# A minibinder against endoribonuclease YbeY

The target is endoribonuclease YbeY from Actinomycetota.

Target sequence: MTLTCENETSYQIDLEALKAQAEFLFTALQLHADTELSITLVSSADMEELHLEWMQEPGATDILSFPMDELRPSSDPQPGILGDIAICPEFVEADPDRAGMAMTQRMEFLLVHGMLHLIGYDHATEDEYDAMFAFQDELLQQWQGARSAVGGARD

Starting binder sequence: RALYLIAVRYGIRNALILAGAADLSFRAFRRLLREDPDLARAYVREGARREIAELERRAREDPENAEAYRRQIEFYRGIDEGLEEYAEELRQ

Co-folded model of the target and the binder:
Amino acid sequence: MTLTCENETSYQIDLEALKAQAEFLFTALQLHADTELSITLVSSADMEELHLEWMQEPGATDILSFPMDELRPSSDPQPGILGDIAICPEFVEADPDRAGMAMTQRMEFLLVHGMLHLIGYDHATEDEYDAMFAFQDELLQQWQGARSAVGGARD
Amino acid sequence: RALYLIAVRYGIRNALILAGAADLSFRAFRRLLREDPDLARAYVREGARREIAELERRAREDPENAEAYRRQIEFYRGIDEGLEEYAEELRQ
């Protein structure tokens, strides 16, 4: 199985929507369609453990990305293992900076963000921050347009 | 359980880099683990030994983060068990 999405929390999150967004992003980022990725929704306690153990940062956070094969956009992509993404819905819901946004919108933003980290984007400097977030906005807009057209999704 | 496997995959990846197997993609390592498990384990064990040594040094030099380093050391000391769990996952 090349793309998996698991929810280890009690939060009700549309996992099929996350998988569809990830597949769209494989295309938009010029990655092979058989690229392997796992997305796991985790509790705050589990996220705190990952955050401390692998990032040396205390406390939970909204998302962590663990790259594997260091895949990059290519005009002739090859199959590979992109990595693992962990998201903490409890932390995301509690985030005051995004109050007023629907949980679906917050999750869509986070997945784009995590995928960009997996292909090597970083925001250690202000210039990297600006470039990454500009590209994030473009990808998010493309997904939102595609989501409306493909799903026939009615609000 | 998915949490543990995330840590196992990432820990193995880091171990392979430290063991000098950086040219081996994780996808290729997965094939090696199936086809020559003794060799795959040897790479992971060597990387884990090197990682533990570095983490022990950091724990002495950076006591503020000592808990994080000790947890990673414990993880790598159990890497054989982690590798077996990952191999079992691949056999499904």

All structures and outcomes described here are computed predictions rather than measurements, and real binding may differ.

## The target's P79 and E8 loops

Let's talk about R to Y at position 27, in the binder's second helix. It leaves predicted binding about the same. Like the arginine, the tyrosine lies against target P79, G80 and I81, and it adds a backbone hydrogen bond with target D69. Either side chain seems able to cover this loop, and the starting sequence remains the working design.

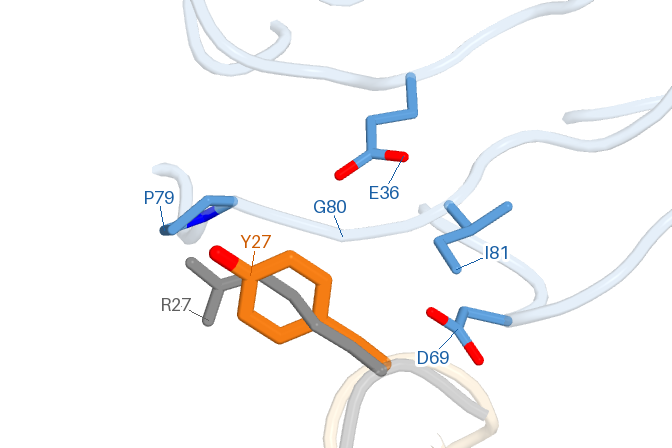
R to Y at position 27, with the old side chain in gray, the new one in orange, and target E36, D69, P79, G80 and I81 in blue. Each close-up shows one of several predicted models, with close polar atoms joined by dashes; some don't hold up in repeat predictions, and the text doesn't count them.

The predicted outcome of R to K at position 1, A to H at position 2 and E to M at position 67 is no real change in engagement. At the start of the first helix, binder H2 keeps the backbone hydrogen bond to target E8 and reaches target E6 and T40. Binder positions 1 and 67 lose only glancing contacts. The added surface brings no evident benefit, and the variant is set aside.

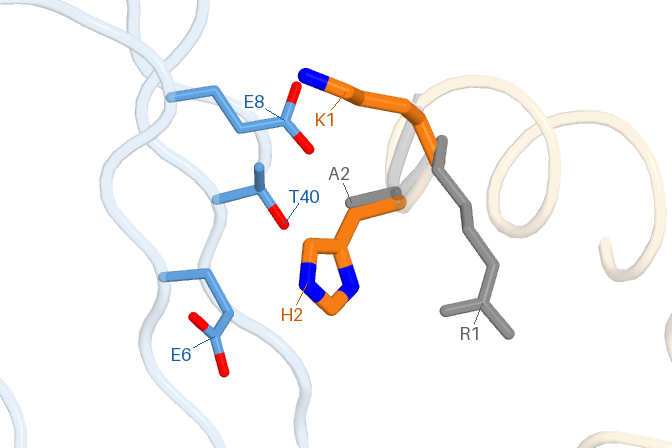
A to H at position 2 and R to K at position 1, near target E6, E8 and T40.

## The target's helix from D46 to W54

Consider L to A at position 3, in the first helix. Relative to the working design, predicted affinity is raised. The leucine touches target D46 and L50, whereas the alanine touches only D46, and neighbouring binder A2 now rests against target E8. A smaller side chain may let this end of the helix seat more comfortably. The change is carried forward.

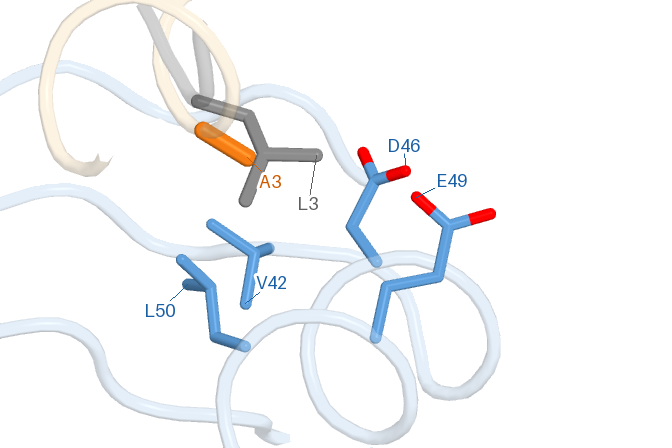
L to A at position 3, facing target V42, D46, E49 and L50.

Take next A to M at position 3, F to W at position 26, R to M at position 71 and Q to M at position 72. Together they hurt predicted binding and are not kept. Binder M3 spreads over target V42, D46 and L50, binder W26 adds target I81, and binder M71 keeps the arginine's partners. In the fourth helix, binder M72 cannot make glutamine's hydrogen bond to the backbone of target E53. That loss and the renewed bulk at position 3 are both plausible causes.

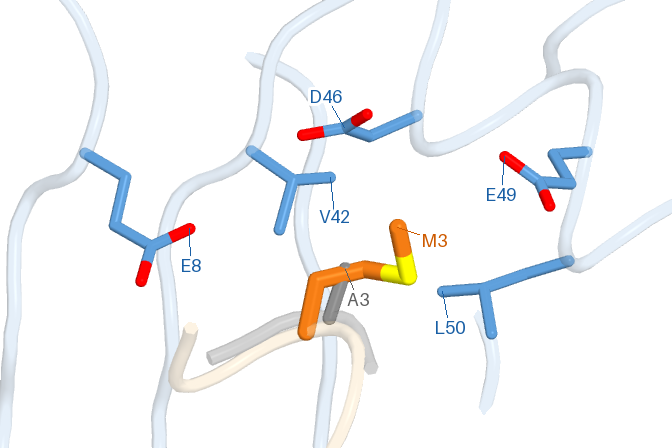
A to M at position 3, among target E8, V42, D46, E49 and L50.

For A to S at position 7, R to Y at position 27, A to D at position 28 and F to L at position 75, the predicted outcome is an improvement. In the first helix, binder S7 stays against target W54 and adds hydrogen bonds to it and to target E53. Binder Y27 behaves as before, D28 has no stable partner, and L75 takes over the contact with target W54, from which binder Y76 eases away.

Binder A3 and I6 also meet target L50. Serine is an attractive explanation, since it offers a hydroxyl with little added bulk, but this variant does not isolate it. All four changes enter the working design.

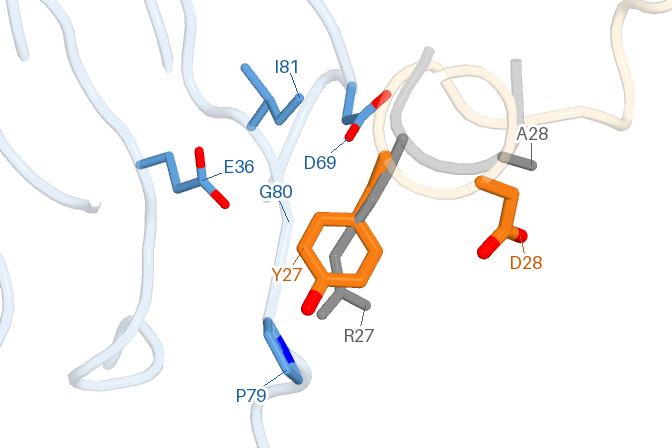
R to Y at position 27 and A to D at position 28, with target E36, D69, P79, G80 and I81.

## The surface around target F66 and M68

Consider Y to F at position 10, F to L at position 26, N to P at position 65 and L to Q at position 90. Modelled affinity is neither clearly raised nor lowered, so the working design stands. Binder F10 still lies against target W54 and F66 and adds M68, suggesting that the ring matters more than its hydroxyl. Binder L26 gives up target M68 and I81 but retains the backbone hydrogen bond to D69. Binder P65 loses target Q56, and position 90 remains off the interface.

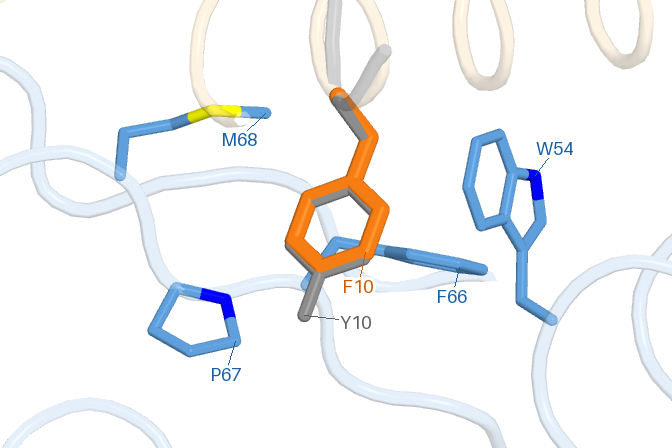
Y to F at position 10, beside target W54, F66, P67 and M68.

Let's turn to A to V at position 3, R to Q at position 13, S to Y at position 25 and Y to L at position 76. They badly hurt predicted binding and are dropped. Binder V3 adds target V42, Q13 loses the salt bridge to target E70, and L76 loses a faint contact with target W54. Binder Y25, in a loop, gains target D69 and L71 and a hydrogen bond to the E70 backbone. Branched valine may fit poorly in the helix, but the contacts single out no cause.

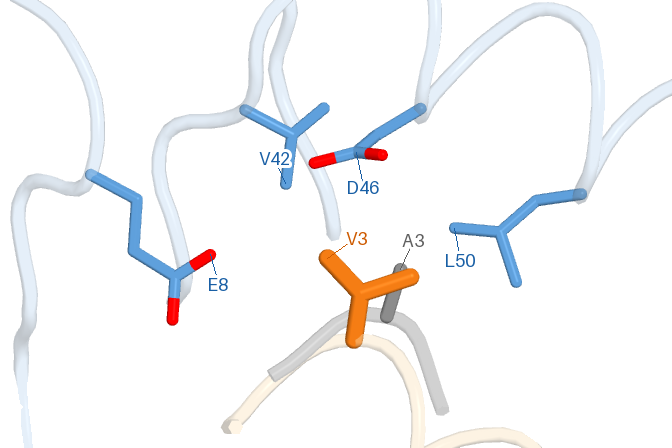
A to V at position 3, with target E8, V42, D46 and L50.

## The binder's first and fourth helices

The predicted outcome of S to I at position 7 is a large loss of engagement. Isoleucine touches target E49, L50 and W54 but cannot make serine's hydrogen bonds to target E53 and W54. Because this change comes alone, it gives direct reason to infer that a small hydrogen-bonding group suits the site better than a bulky hydrophobic one. The serine stays.

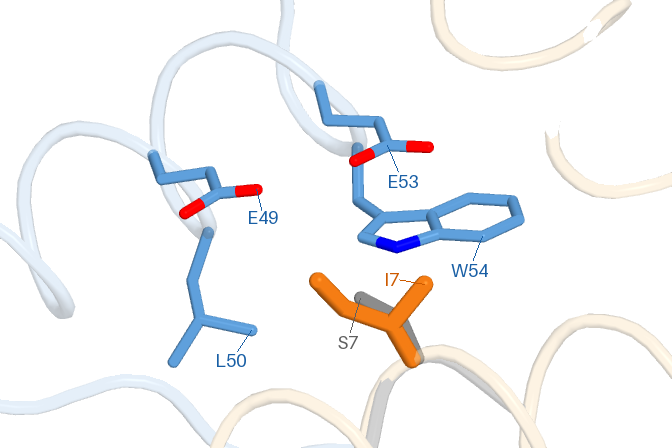
S to I at position 7, among target E49, L50, E53 and W54.

Consider R to F at position 9, S to Y at position 25 and Q to V at position 72. Expected affinity is sharply lowered, and the variant is discarded. Binder F9 loses the salt bridge to target D84, V72 loses the hydrogen bond to the target's E53 backbone, and Y25 only grazes target M68. Binder F26 and Y27 also lose their backbone hydrogen bonds to target D69. Polar links thus disappear across the interface, which probably explains the size of the loss.

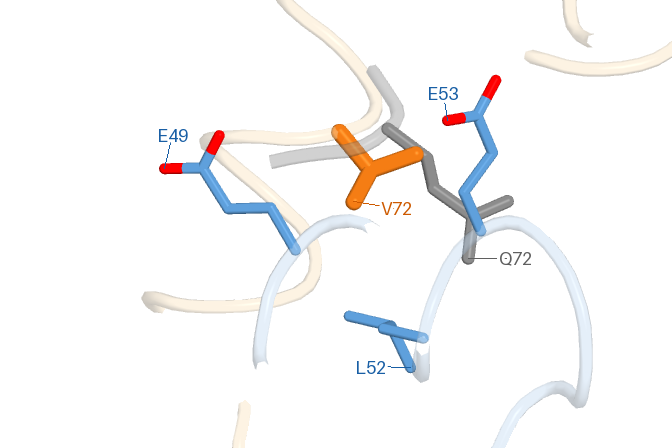
Q to V at position 72, with the old binder laid onto the new pose beside target E49, L52 and E53.

Now take I to W at position 6, S to K at position 7, Y to I at position 27 and Q to I at position 72. These greatly weaken predicted binding, and none is kept. Binder W6 gains a hydrogen bond to target T40 but leaves target F66. Binder K7 trades the serine's hydrogen bonds for salt bridges to target D46 and E49, while binder I27 and I72 lose the hydrogen bonds to target D69 and E53, respectively. Binder A3 also leaves target D46 and L50, suggesting that the larger side chains displace the first helix.

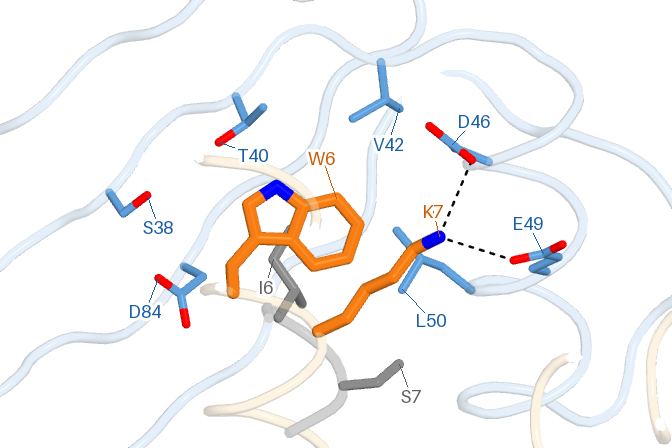
I to W at position 6 and S to K at position 7, with target S38, T40, V42, D46, E49, L50 and D84.

The computed outcome of R to Q at position 1, A to P at position 3, R to Q at position 13 and N to E at position 65 is essentially no change, and the working design is retained. Binder P3 still touches target D46, and proline is often tolerated in a helix's first turn. Binder Q1 has no stable partner, E65 stays beside target Q56, and A2 loses its hydrogen bond to target E8. Binder Q13 holds the backbone of target M68 without the salt bridge to E70, so that bridge appears dispensable.

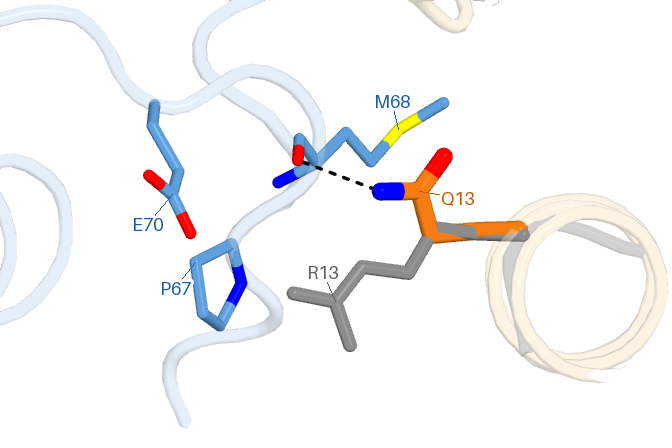
R to Q at position 13, beside target P67, M68 and E70.

Consider S to A at position 7, A to L at position 68 and Q to F at position 72. Predicted affinity falls steeply, so these changes are left behind. Binder A7 and F72 still touch target W54, and binder L68 meets target E53 and Q56. However, the hydrogen bonds from positions 7 and 72 are gone. Nonpolar contact seems a poor substitute for them, even with a new salt bridge from binder R71 to target E49.

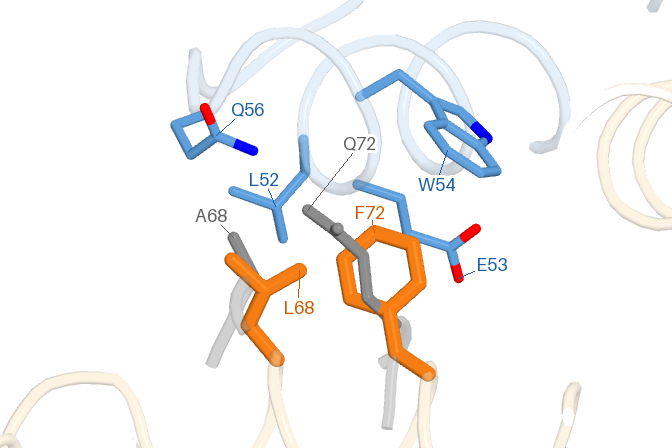
A to L at position 68 and Q to F at position 72, facing target L52, E53, W54 and Q56.

## The target's acidic strands and the L52 edge

Let's talk about L to R at position 5, A to L at position 21 and A to G at position 68. They help predicted binding and join the working design. In the first helix, binder R5 forms a salt bridge with target E6, where leucine had no lasting contact. Binder L21, in a loop, stays off the target. Binder G68 loosens the alanine's contact with target L52 and Q56, which binder E67 and Y69 take up. Both the charge pairing and this adjustment of the fourth helix could contribute.

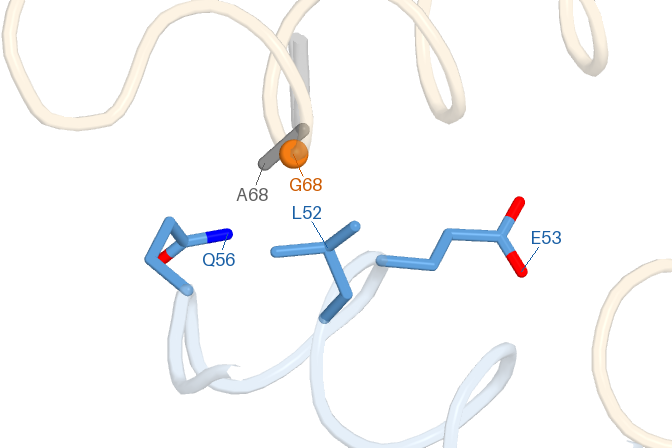
A to G at position 68, near target L52, E53 and Q56.

With A to S at position 2, R to A at position 30 and E to K at position 67, the predicted outcome is about the same engagement, and the variant is not adopted. Binder S2 adds hydrogen bonds to target E6 and E8, and binder K67 still touches target L52. Binder A30 loses the salt bridge to target E36, as R13 does to target E70. Gains and losses may cancel, or each may matter little.

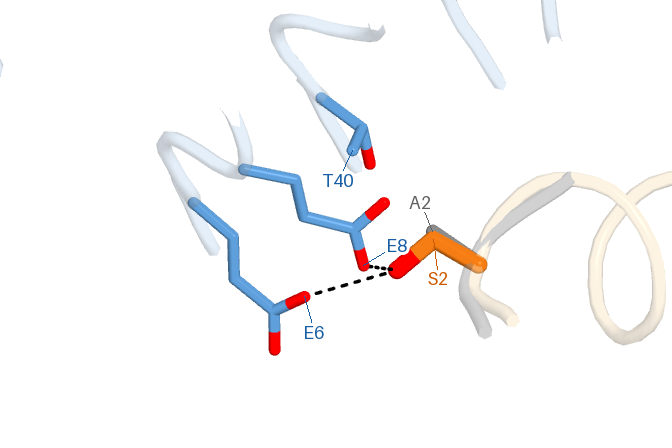
A to S at position 2, with target E6, E8 and T40.

Consider R to K at position 9, E to S at position 67 and Y to K at position 76. Modelled affinity is lowered, and the working design stands. Binder K9 preserves the salt bridge to target D84, but S67 leaves target L52 and K76 has no stable partner. Elsewhere, binder S7 loses its hydrogen bond and contact with target W54. This loosening along the target's helix may outweigh new hydrogen bonds from binder Y10 to the backbones of target F66 and D84.

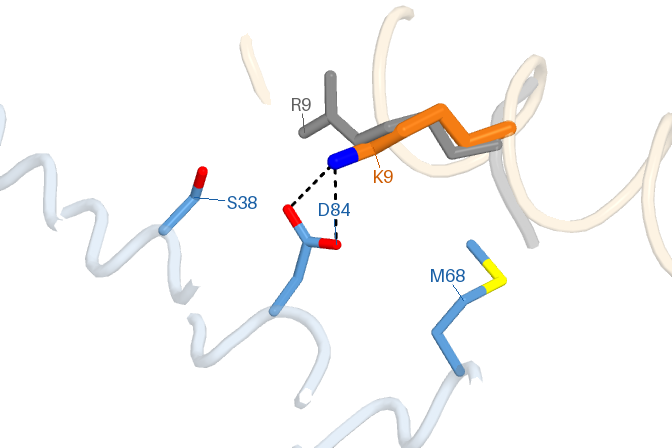
R to K at position 9, near target S38, M68 and D84.

Take A to E at position 3, R to Q at position 9, Y to D at position 10 and F to V at position 26. They severely hurt predicted binding and are rejected. The variant cannot be placed reliably on the target, so its contacts offer no explanation. Chemically, it adds acids and removes a positive charge opposite an acidic surface, and it strips away rings that covered target W54, F66, M68 and I81.

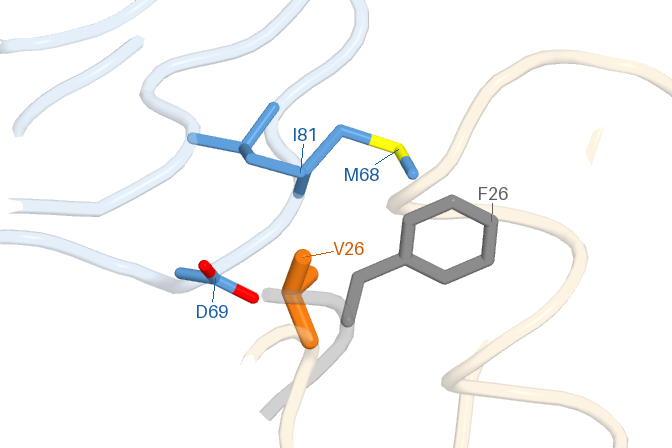
F to V at position 26, with the variant laid onto the earlier design's pose beside target M68, D69 and I81.

The predicted outcome of E to L at position 67, in the fourth helix, is no appreciable change. Leucine rests against target L52 just as glutamate does, suggesting that this edge gains little from a more hydrophobic partner. The glutamate is kept.

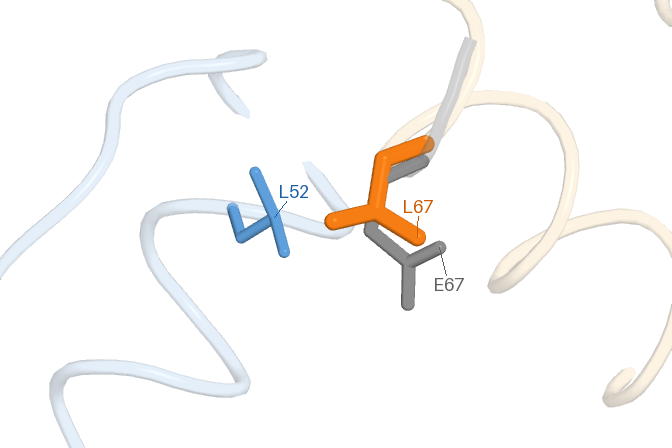
E to L at position 67, beside target L52.

## The interface as a whole

The best design carries binder A3, R5, S7, L21, Y27, D28, G68 and L75 in place of the starting residues. It is predicted to bind far better than the start, with a confidently modelled interface.

Final binder sequence: RAAYRISVRYGIRNALILAGLADLSFYDFRRLLREDPDLARAYVREGARREIAELERRAREDPENAEGYRRQIELYRGIDEGLEEYAEELRQ

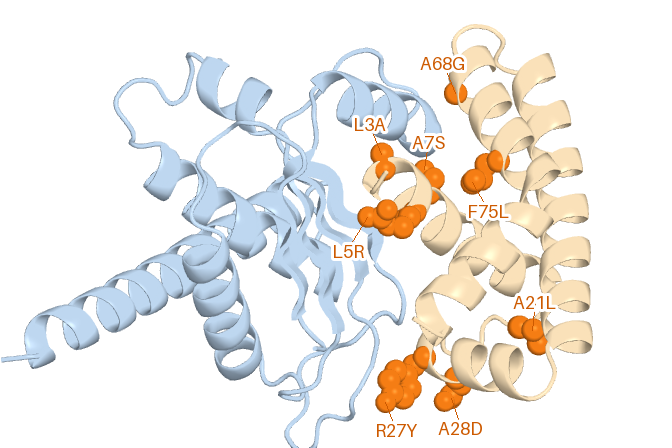
The final complex, with the target in pale blue, the binder in pale orange and side chains that differ from the start as orange spheres.

The predictions favor small side chains where the binder's first helix meets the target's helix: alanine at position 3, and at position 7 a serine that hydrogen bonds to target E53 and W54. Single changes support both preferences. Glutamine at binder position 72 also appears valuable, since every variant replacing it loses the bond to the target's E53 backbone and fares worse, though always alongside other changes.

Around these, the favored design covers target L50, W54, F66, M68 and I81 with hydrophobic or aromatic side chains at binder positions 6, 10, 26, 27 and 75. Positive charges at binder positions 5 and 9 answer target E6 and D84, while binder positions 1, 2, 30 and 65 appear more permissive. The predictions argue against bulk at positions 3 and 7, against trading hydrogen bonds for more nonpolar contact and, more tentatively, against placing acids on the first helix opposite this acidic surface.